The target is the Regulator of ribonuclease B activity domain-containing protein from Gammaproteobacteria, possibly a single domain of it.

Target sequence: MNFPNDDTGQILQDMANAEFDFSEEYVIDFFALFDNESDADLVAKRFMARIENDEPFVKVESRKYDHGGNSSIAIELQVSKVMMVTYENITAFEKEFKKIAEKNQGYSDGWGVFMGDENEPEPEEEDSYT

Starting minibinder sequence: MRKYFLSPERRERFRELKELAEKILEKFPEAEEYIYIGEPPEELDEDKIEYEIDDGTVLAVSDEVYERLLELR

The two are predicted to dock like this:
């Protein structure tokens, strides 16, 4: 596969060289950092609403983040989206997520994805109606 | 094998964790059981996730150890 010659394209090329299977959908994790919990919560609620509108997000989760030094960053927000791993899909959502985070006093902090059989997208429809 | 690919921003985050992990290993060499730093290994324990930080260097730790590193900074 041929990827653009930038930082994202290089990561995708590294994945291709490691025999990543681009023919399937994956849970792709996108991250943003916030100084306080309330700003992170506003963004989290926005994506929770998008889950309710059947958009393909499967996780919205916050973690405490203590990086020491003089930084005030305290919260890491993860938003996980199910999609094909392509340059276009990654860059389109990364750009969108960056804008949303920055509007809420946050900073986008990149993305990650598992290779192999963990976190394969097979969302369990818990339709337990009993 | 659980390999996790990182964007450039996440790699920078994990370089900080690698520095902390190196200090731990220097003081407590027995921590090598829980923390791997080096060239990508042929095989890892099932509970470790391989994070590629730099070309040819990985940090391999479990989720639990990763979270402990985040908290120890």
């Amino acid at each position: 596969m041929n990827f653009p010659n930038d930082d994202t394209g290089q990561i995708l090329q590294d994945m291709a060289n490691a025999e990543f299977d681009f023919s399937e959908e994956y849970v792709i994790d996108f991250f943003a950092l916030f100084d306080n919990e309330s700003d992170a919560d506003l963004v989290a609620k926005r994506f929770m609403a998008r889950i309710e509108n059947d958009e393909p997000f499967v996780k919205v989760e916050s973690r405490k983040y203590d990086h020491g030094g003089n930084s005030s960053i305290a919260i890491e927000l993860q938003v996980s989206k199910v999609m094909m791993v392509t340059y276009e899909n990654i860059t389109a959502f990364e750009k969108e997520f960056k804008k949303i985070a920055e509007k809420n006093q946050g900073y986008s902090d990149g993305w990650g994805v598992f290779m192999g059989d963990e976190n394969e997208p097979e969302p369990e429809e818990e339709d337990s109606y009993t | 094998m659980r390999k996790y690919f990182l964007s450039p921003e996440r790699r920078e985050r994990f370089r900080e964790l690698k520095e902390l992990a190196e200090k731990i290993l220097e003081k407590f060499p027995e921590a090598e059981e829980y923390i791997y730093i080096g060239e990508p290994p042929e095989e890892l324990d099932e509970d470790k996730i391989e994070y590629e930080i730099d070309d040819g260097t990985v940090l391999a730790v479990s989720d639990e150890v990763y979270e402990r590193l985040l908290e120890l900074r």

Every structure and outcome here was predicted by computation, and none was confirmed by experiment.

Trial 1 made L6V and R10Q in the starting binder. The thing to know about this pair is that it greatly strengthened the predicted interaction with the target. In the binder's first helix, R10 had formed salt bridges with target E76 and D109. The shorter, neutral Q10 gave those up but hydrogen-bonded to both the backbone and side chain of D109, while staying against target F31 and G110. V6, in the first strand, only grazed the target, as the leucine had. A better polar fit at position 10 may have helped, though the edits were not separated. Both were carried forward in the running best.

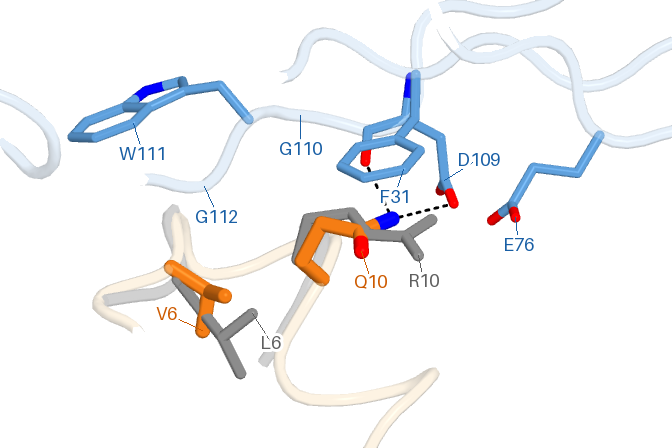
Binder R10Q and L6V, with old side chains in gray, new ones in orange, and target residues including F31, E76 and D109 in blue. Here and below, any dashes link polar atoms that lie close in one sampled model; only those that persist from model to model count as bonds in the text.

In trial 2, M1V and Y4I in the binder were expected to lower affinity for the target sharply. Y4, in the first strand, had hydrogen-bonded to target D29 and lain across G112, V113 and F114. Isoleucine has neither the ring nor the hydroxyl, and it only brushed V113. At the binder's N-terminus, V1 lost the methionine's packing with target A18 and M115, so either edit could have contributed.

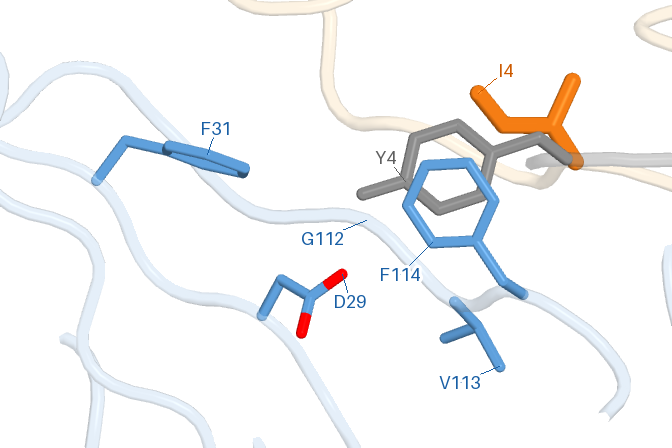
Binder Y4I beside target D29, F31 and G112 to F114.

Trial 3 tried S7M and R13H, which I'd call a heavy loser for predicted binding. The variant could not be placed reliably on the target. S7, in the loop before the first helix, had hydrogen-bonded to the backbone of target W111, and R13, in that helix, had formed a salt bridge with target D109. Methionine lacks serine's hydroxyl, and histidine is shorter than arginine and mostly neutral, so both links were plausibly weakened.

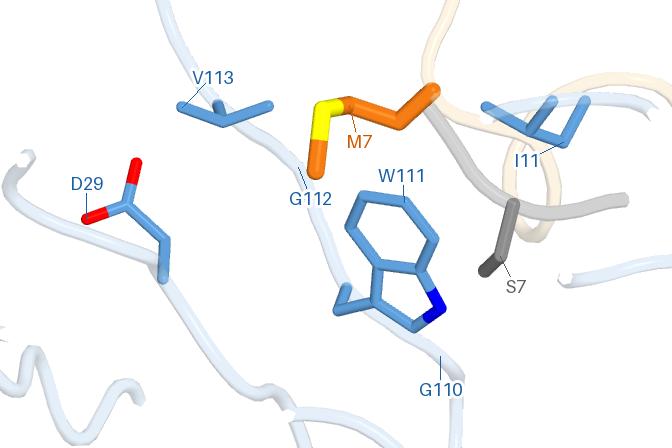
Binder S7M near target I11 and W111, with the variant laid onto the earlier design's pose.

Trial 4 combined Q10R with I49P and greatly weakened modelled binding, leaving no dependable pose. I49, in the binder's third strand, had rested against target F114. Arginine at position 10 had been compatible with the starting interface, which casts suspicion on the proline, a residue that lacks the backbone NH used in strand pairing.

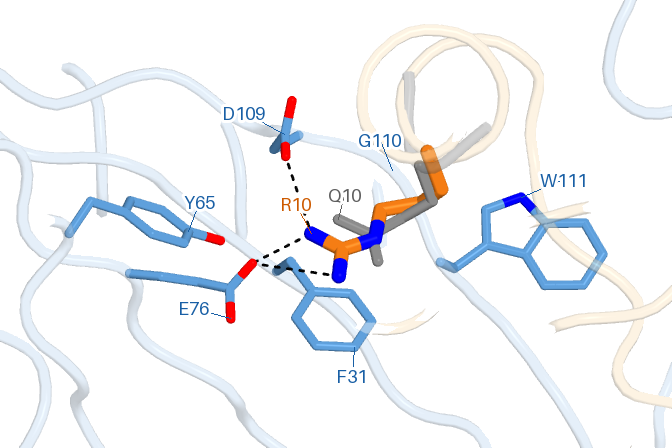
Binder Q10R among target F31, Y65, E76 and D109.

With Y4I and F5M in trial 5, the binder was predicted to grip the target far worse. Its position became uncertain, leaving only the old contacts as a guide. Binder F5 had nestled against target M15, A18 and M115 while its backbone paired with V113. Removing both neighboring rings from the first strand probably cost much of its nonpolar packing, along with the tyrosine's bond to target D29.

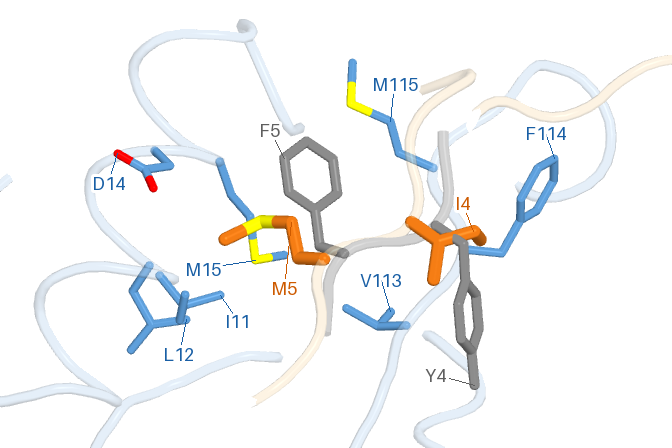
Binder F5M and Y4I near target M15, F114 and M115, with the variant laid onto the earlier design's pose.

Trial 6 made E9D and Q10K. The thing to know here is that the computed interaction became much weaker, with no clear placement of the binder. E9 had packed against target D109 and G110, despite sitting near the like charge of target E94. Aspartate may have been too short for that packing, and lysine may have been unable to reproduce the glutamine's hydrogen bonds to D109.

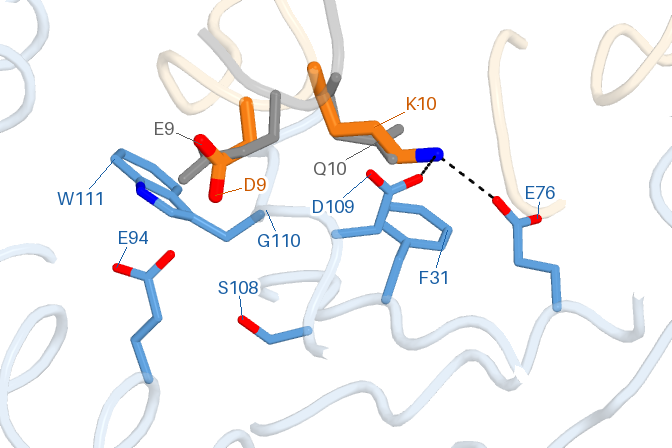
Binder Q10K and E9D with target E76, E94, D109 and G110.

In trial 7, S7R and E71W in the binder were expected to lower affinity by a wide margin. No trustworthy pose emerged. E71, in the third helix, had made no lasting target contact, whereas S7 had sat close against the backbone of target W111. As with methionine earlier, a long side chain may not have fitted there, although an effect of the tryptophan could not be excluded.

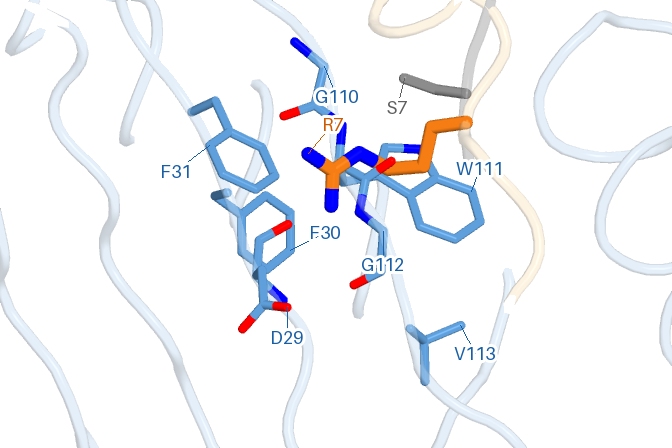
Binder S7R near target D29, F31 and W111, with the variant laid onto the earlier design's pose.

Trial 8 introduced M1Y and F5Y, and I'd call the pair a big loser for modelled binding. Y5 kept the backbone bond to target V113 and the packing with M15 and M115, but no longer met A18. Y1 gave up target A18 and M115 and only skimmed D117. This nonpolar patch may have suited the original side chains better than ones bearing a hydroxyl.

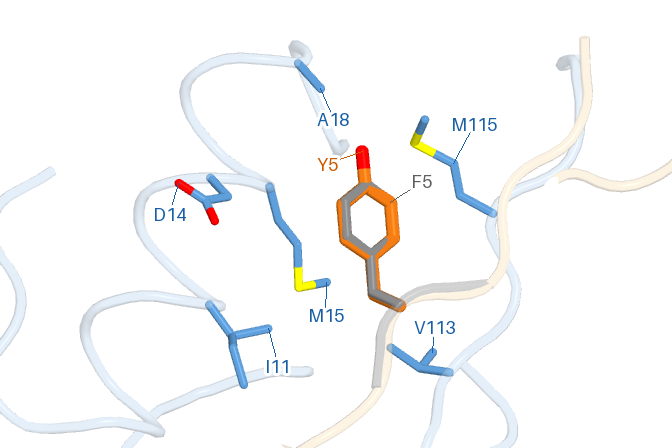
Binder F5Y with target M15, A18, V113 and M115.

Trial 9, Y4T with E16A, severely weakened predicted binding, and the binder's placement was unresolved. Threonine was probably too small to cover target G112 to F114 and reach D29 as the tyrosine had. In the first helix, alanine also removed the carboxylate through which binder E16 had accepted a hydrogen bond from target Y65.

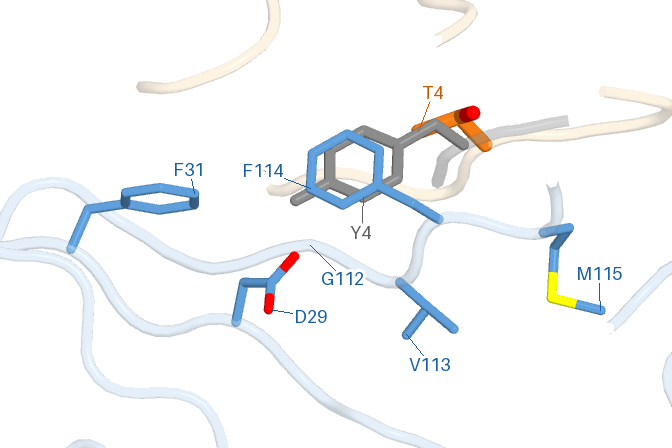
Binder Y4T beside target D29, V113 and F114.

With E16L and R73I in trial 10, the modelled binder gripped the target much worse. The C-terminal R73 had lain against target Y65 and formed a salt bridge with E76, while I73 made no stable contact. L16 lost the hydrogen bond to Y65. Binder R13 also traded its bond to Y65 for a bridge to E76, and binder E67 lost its bridge to target R63. Nonpolar replacements appeared to unravel this polar network.

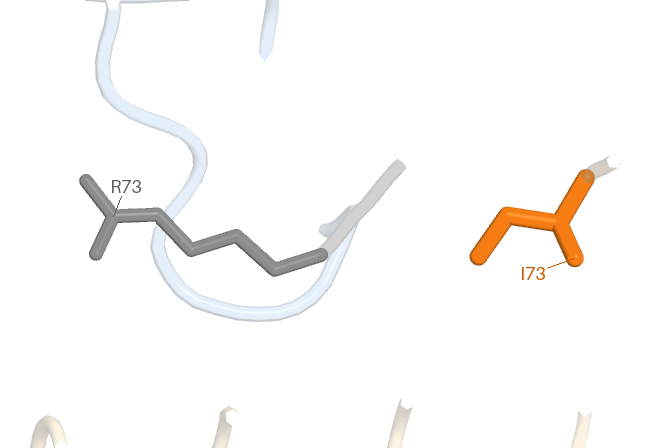
Binder R73I, with the old binder laid onto the new pose and no target residue close enough to draw.

Trial 11 paired E16K with E71L. What matters about these edits is that they greatly weakened the predicted interaction, and no reliable complex was found. Lysine reversed the charge at position 16 and could not accept a hydrogen bond from target Y65. That seemed the likelier cause, since binder E71 had not engaged the target consistently.

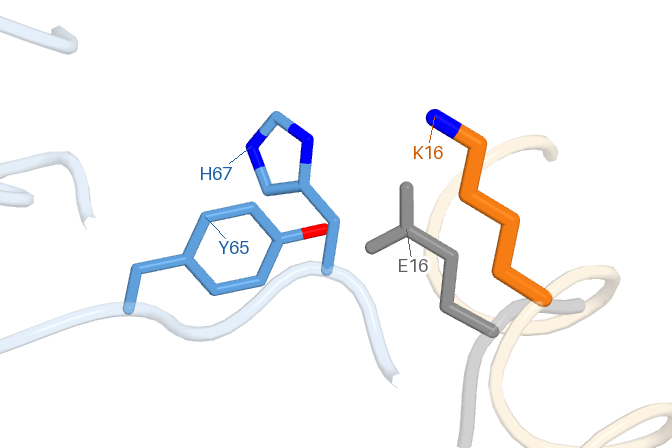
Binder E16K with target Y65 and H67.

In trial 12, F14L and D45P in the binder were expected to raise affinity for the target. Neither position 14, in the first helix, nor position 45, in a loop, held a target contact before or after. Elsewhere, binder Q10 gained packing with target W111, while binder R13 lost its hydrogen bond to target Y65 and its packing with D109. These contacts did not clearly explain the gain, which may have come from altered internal packing or a stiffer loop. Both edits joined L6V and R10Q in the running best.

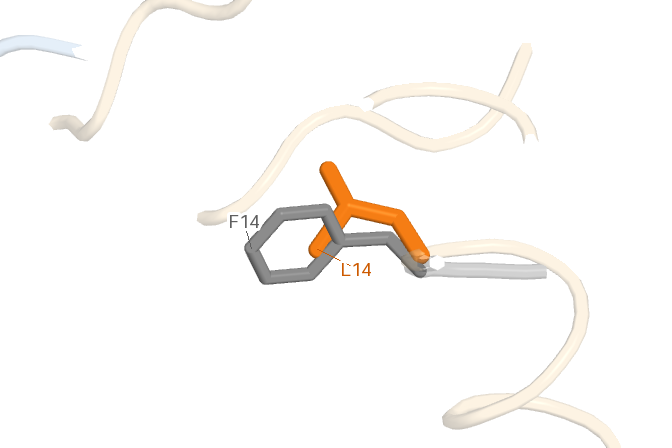
Binder F14L, with no target residue close enough to draw.

Trial 13 made E16S and R73K, which I'd call a major loser for computed binding. S16 no longer reached target Y65. K73 kept the positive charge but bonded to the backbone of target D66, leaving Y65 and E76. Binder R13 switched its salt bridge from target D109 to E76 and came near the like charge of target R63, while binder Q10 lost some packing. Reach and shape seemed to matter here as well as polarity.

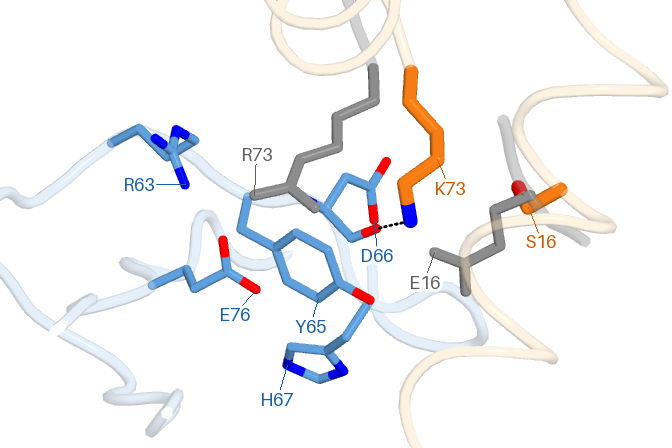
Binder R73K and E16S with target R63, Y65, D66 and E76.

In trial 14, Y4V and E9H greatly weakened predicted binding and left the pose in doubt. Valine, like isoleucine and threonine, offered neither the tyrosine's flat ring nor its reach to target D29. Histidine removed a negative charge near target E94, but any benefit from that could not be seen in this pairing.

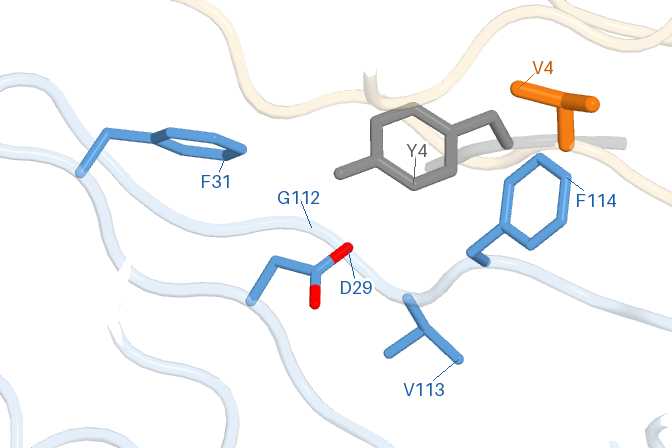
Binder Y4V beside target D29, F31 and F114.

With V6M and E67D in trial 15, the binder's predicted grip was far worse. In the third helix, the shorter D67 lost the salt bridge to target R63, while M6 remained at the fringe of target I11, W111 and G112. The binder shifted, its Q10 losing packing with target G110 and W111 and its E16 losing the bond to target Y65. The missing bridge may have helped hold it in position.

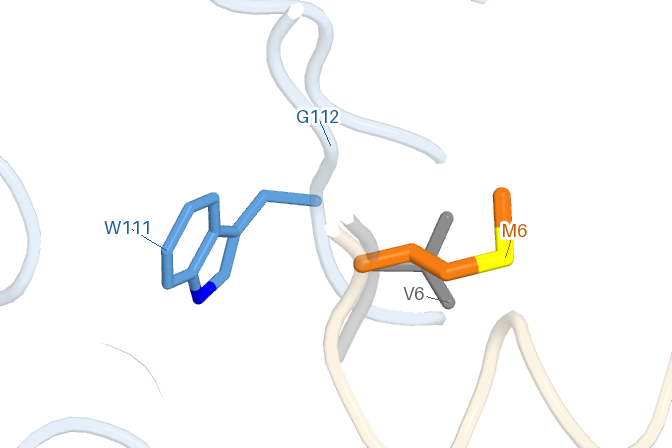
Binder V6M next to target W111 and G112.

Trial 16 tried K3R and R73P. The thing to know about them is that they left the modelled interaction much weaker. R3, in the first strand, kept the backbone hydrogen bond to target M115. P73 lost the arginine's contacts with target Y65 and E76 and only glanced off a nearby loop. Binder Q10 and L70 also lost packing, and new salt bridges from binder R11 and R13 did not compensate. The contacts pointed more toward R73P.

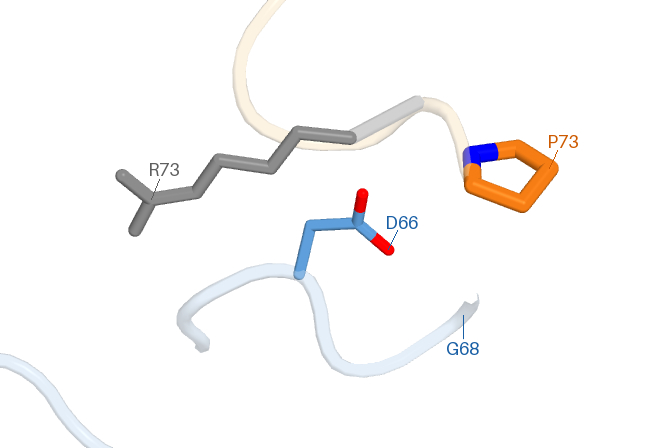
Binder R73P near target D66 and G68, with the old binder laid onto the new pose.

In trial 17, V6L and Q10R in the binder, both returns to starting residues, were expected to lower affinity. R10 regained salt bridges with target E76 and D109 and kept the bond to D109's backbone, but lacked the glutamine's packing with W111. Position 6 stayed peripheral. Adding charge pairs on this acidic surface was therefore not enough to improve the prediction.

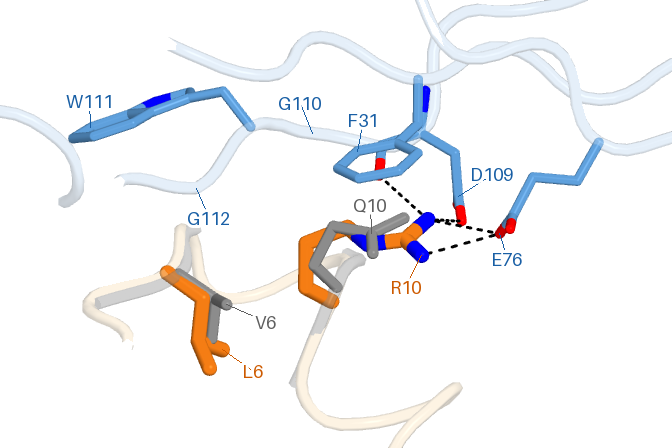
Binder Q10R and V6L with target F31, E76, D109 and W111.

Trial 19 in the figure numbering aside, trial 18 made M1Y and E9Y, and I'd call them a heavy loser for predicted binding, with no settled pose. In the running best, M1 had bonded to target D117 through its backbone, and E9 had packed against target D109 and G110. Bulky rings may have disturbed either site, but the contacts could not show which.

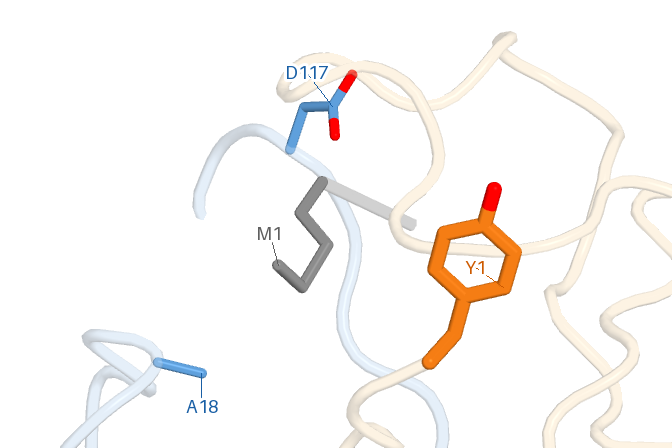
Binder M1Y near target A18 and D117, with the variant laid onto the earlier design's pose.

In trial 19, V6L and P8E weakened computed binding. L6 made the same faint contacts as valine, and E8, at the start of the first helix, still rested on target D7, though it brought a negative charge beside that aspartate. Binder Q10 lost its packing with target W111. That contact also vanished in trial 17, hinting that valine at position 6 supported it indirectly, but V6L was never tried alone.

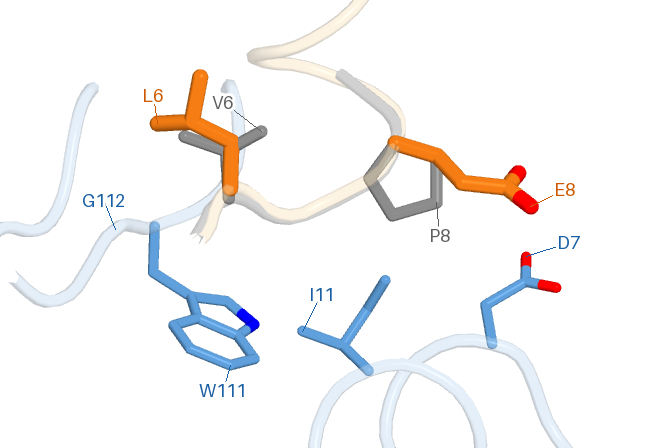
Binder V6L and P8E with target D7, I11, W111 and G112.

The overall best was the design from trial 12, which carried L6V, R10Q, F14L and D45P. It was predicted to bind far better than the starting design, with a confidently modelled interface.

Final sequence: MRKYFVSPEQRERLRELKELAEKILEKFPEAEEYIYIGEPPEELPEDKIEYEIDDGTVLAVSDEVYERLLELR

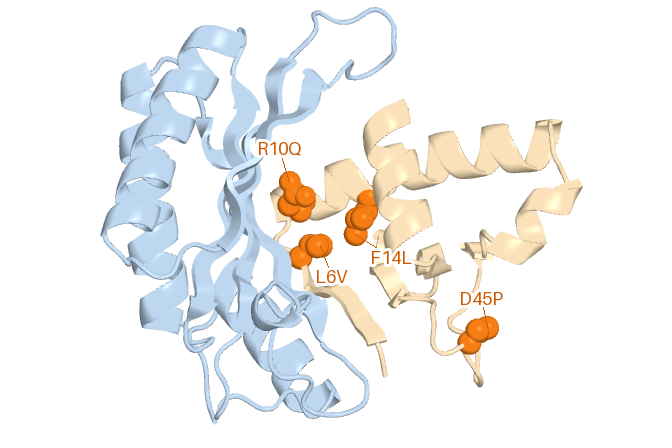
The whole final complex, with the target pale blue, the binder pale orange and the side chains that differ from the start as orange spheres.

For this target, the predictions favored a binder whose N-terminal segment paired backbone to backbone with target W111, V113, M115 and D117. Along that segment they favored tyrosine at binder position 4 to reach target D29, phenylalanine at 5 for the nonpolar patch of target M15, A18 and M115, a compact valine at 6, and a small, hydrogen-bonding serine at 7. Binder I49 added nonpolar packing against target F114.

Beyond the strand, they favored polar side chains of the appropriate length: binder Q10 and R13 at target D109, binder E16 at target Y65, binder E67 at target R63, and binder R73 at target Y65 and E76. Binder L14 and P45 helped as a pair from outside the interface.

Because edits always came in pairs, each single-position preference remained an inference. The predictions went against variants that removed the ring at binder position 4, replaced the phenylalanine at 5, enlarged 7, put a positive charge at 10 or placed proline at 49. They also went against every replacement tried at binder positions 16, 67 and 73, even E67D and R73K, which preserved the charge.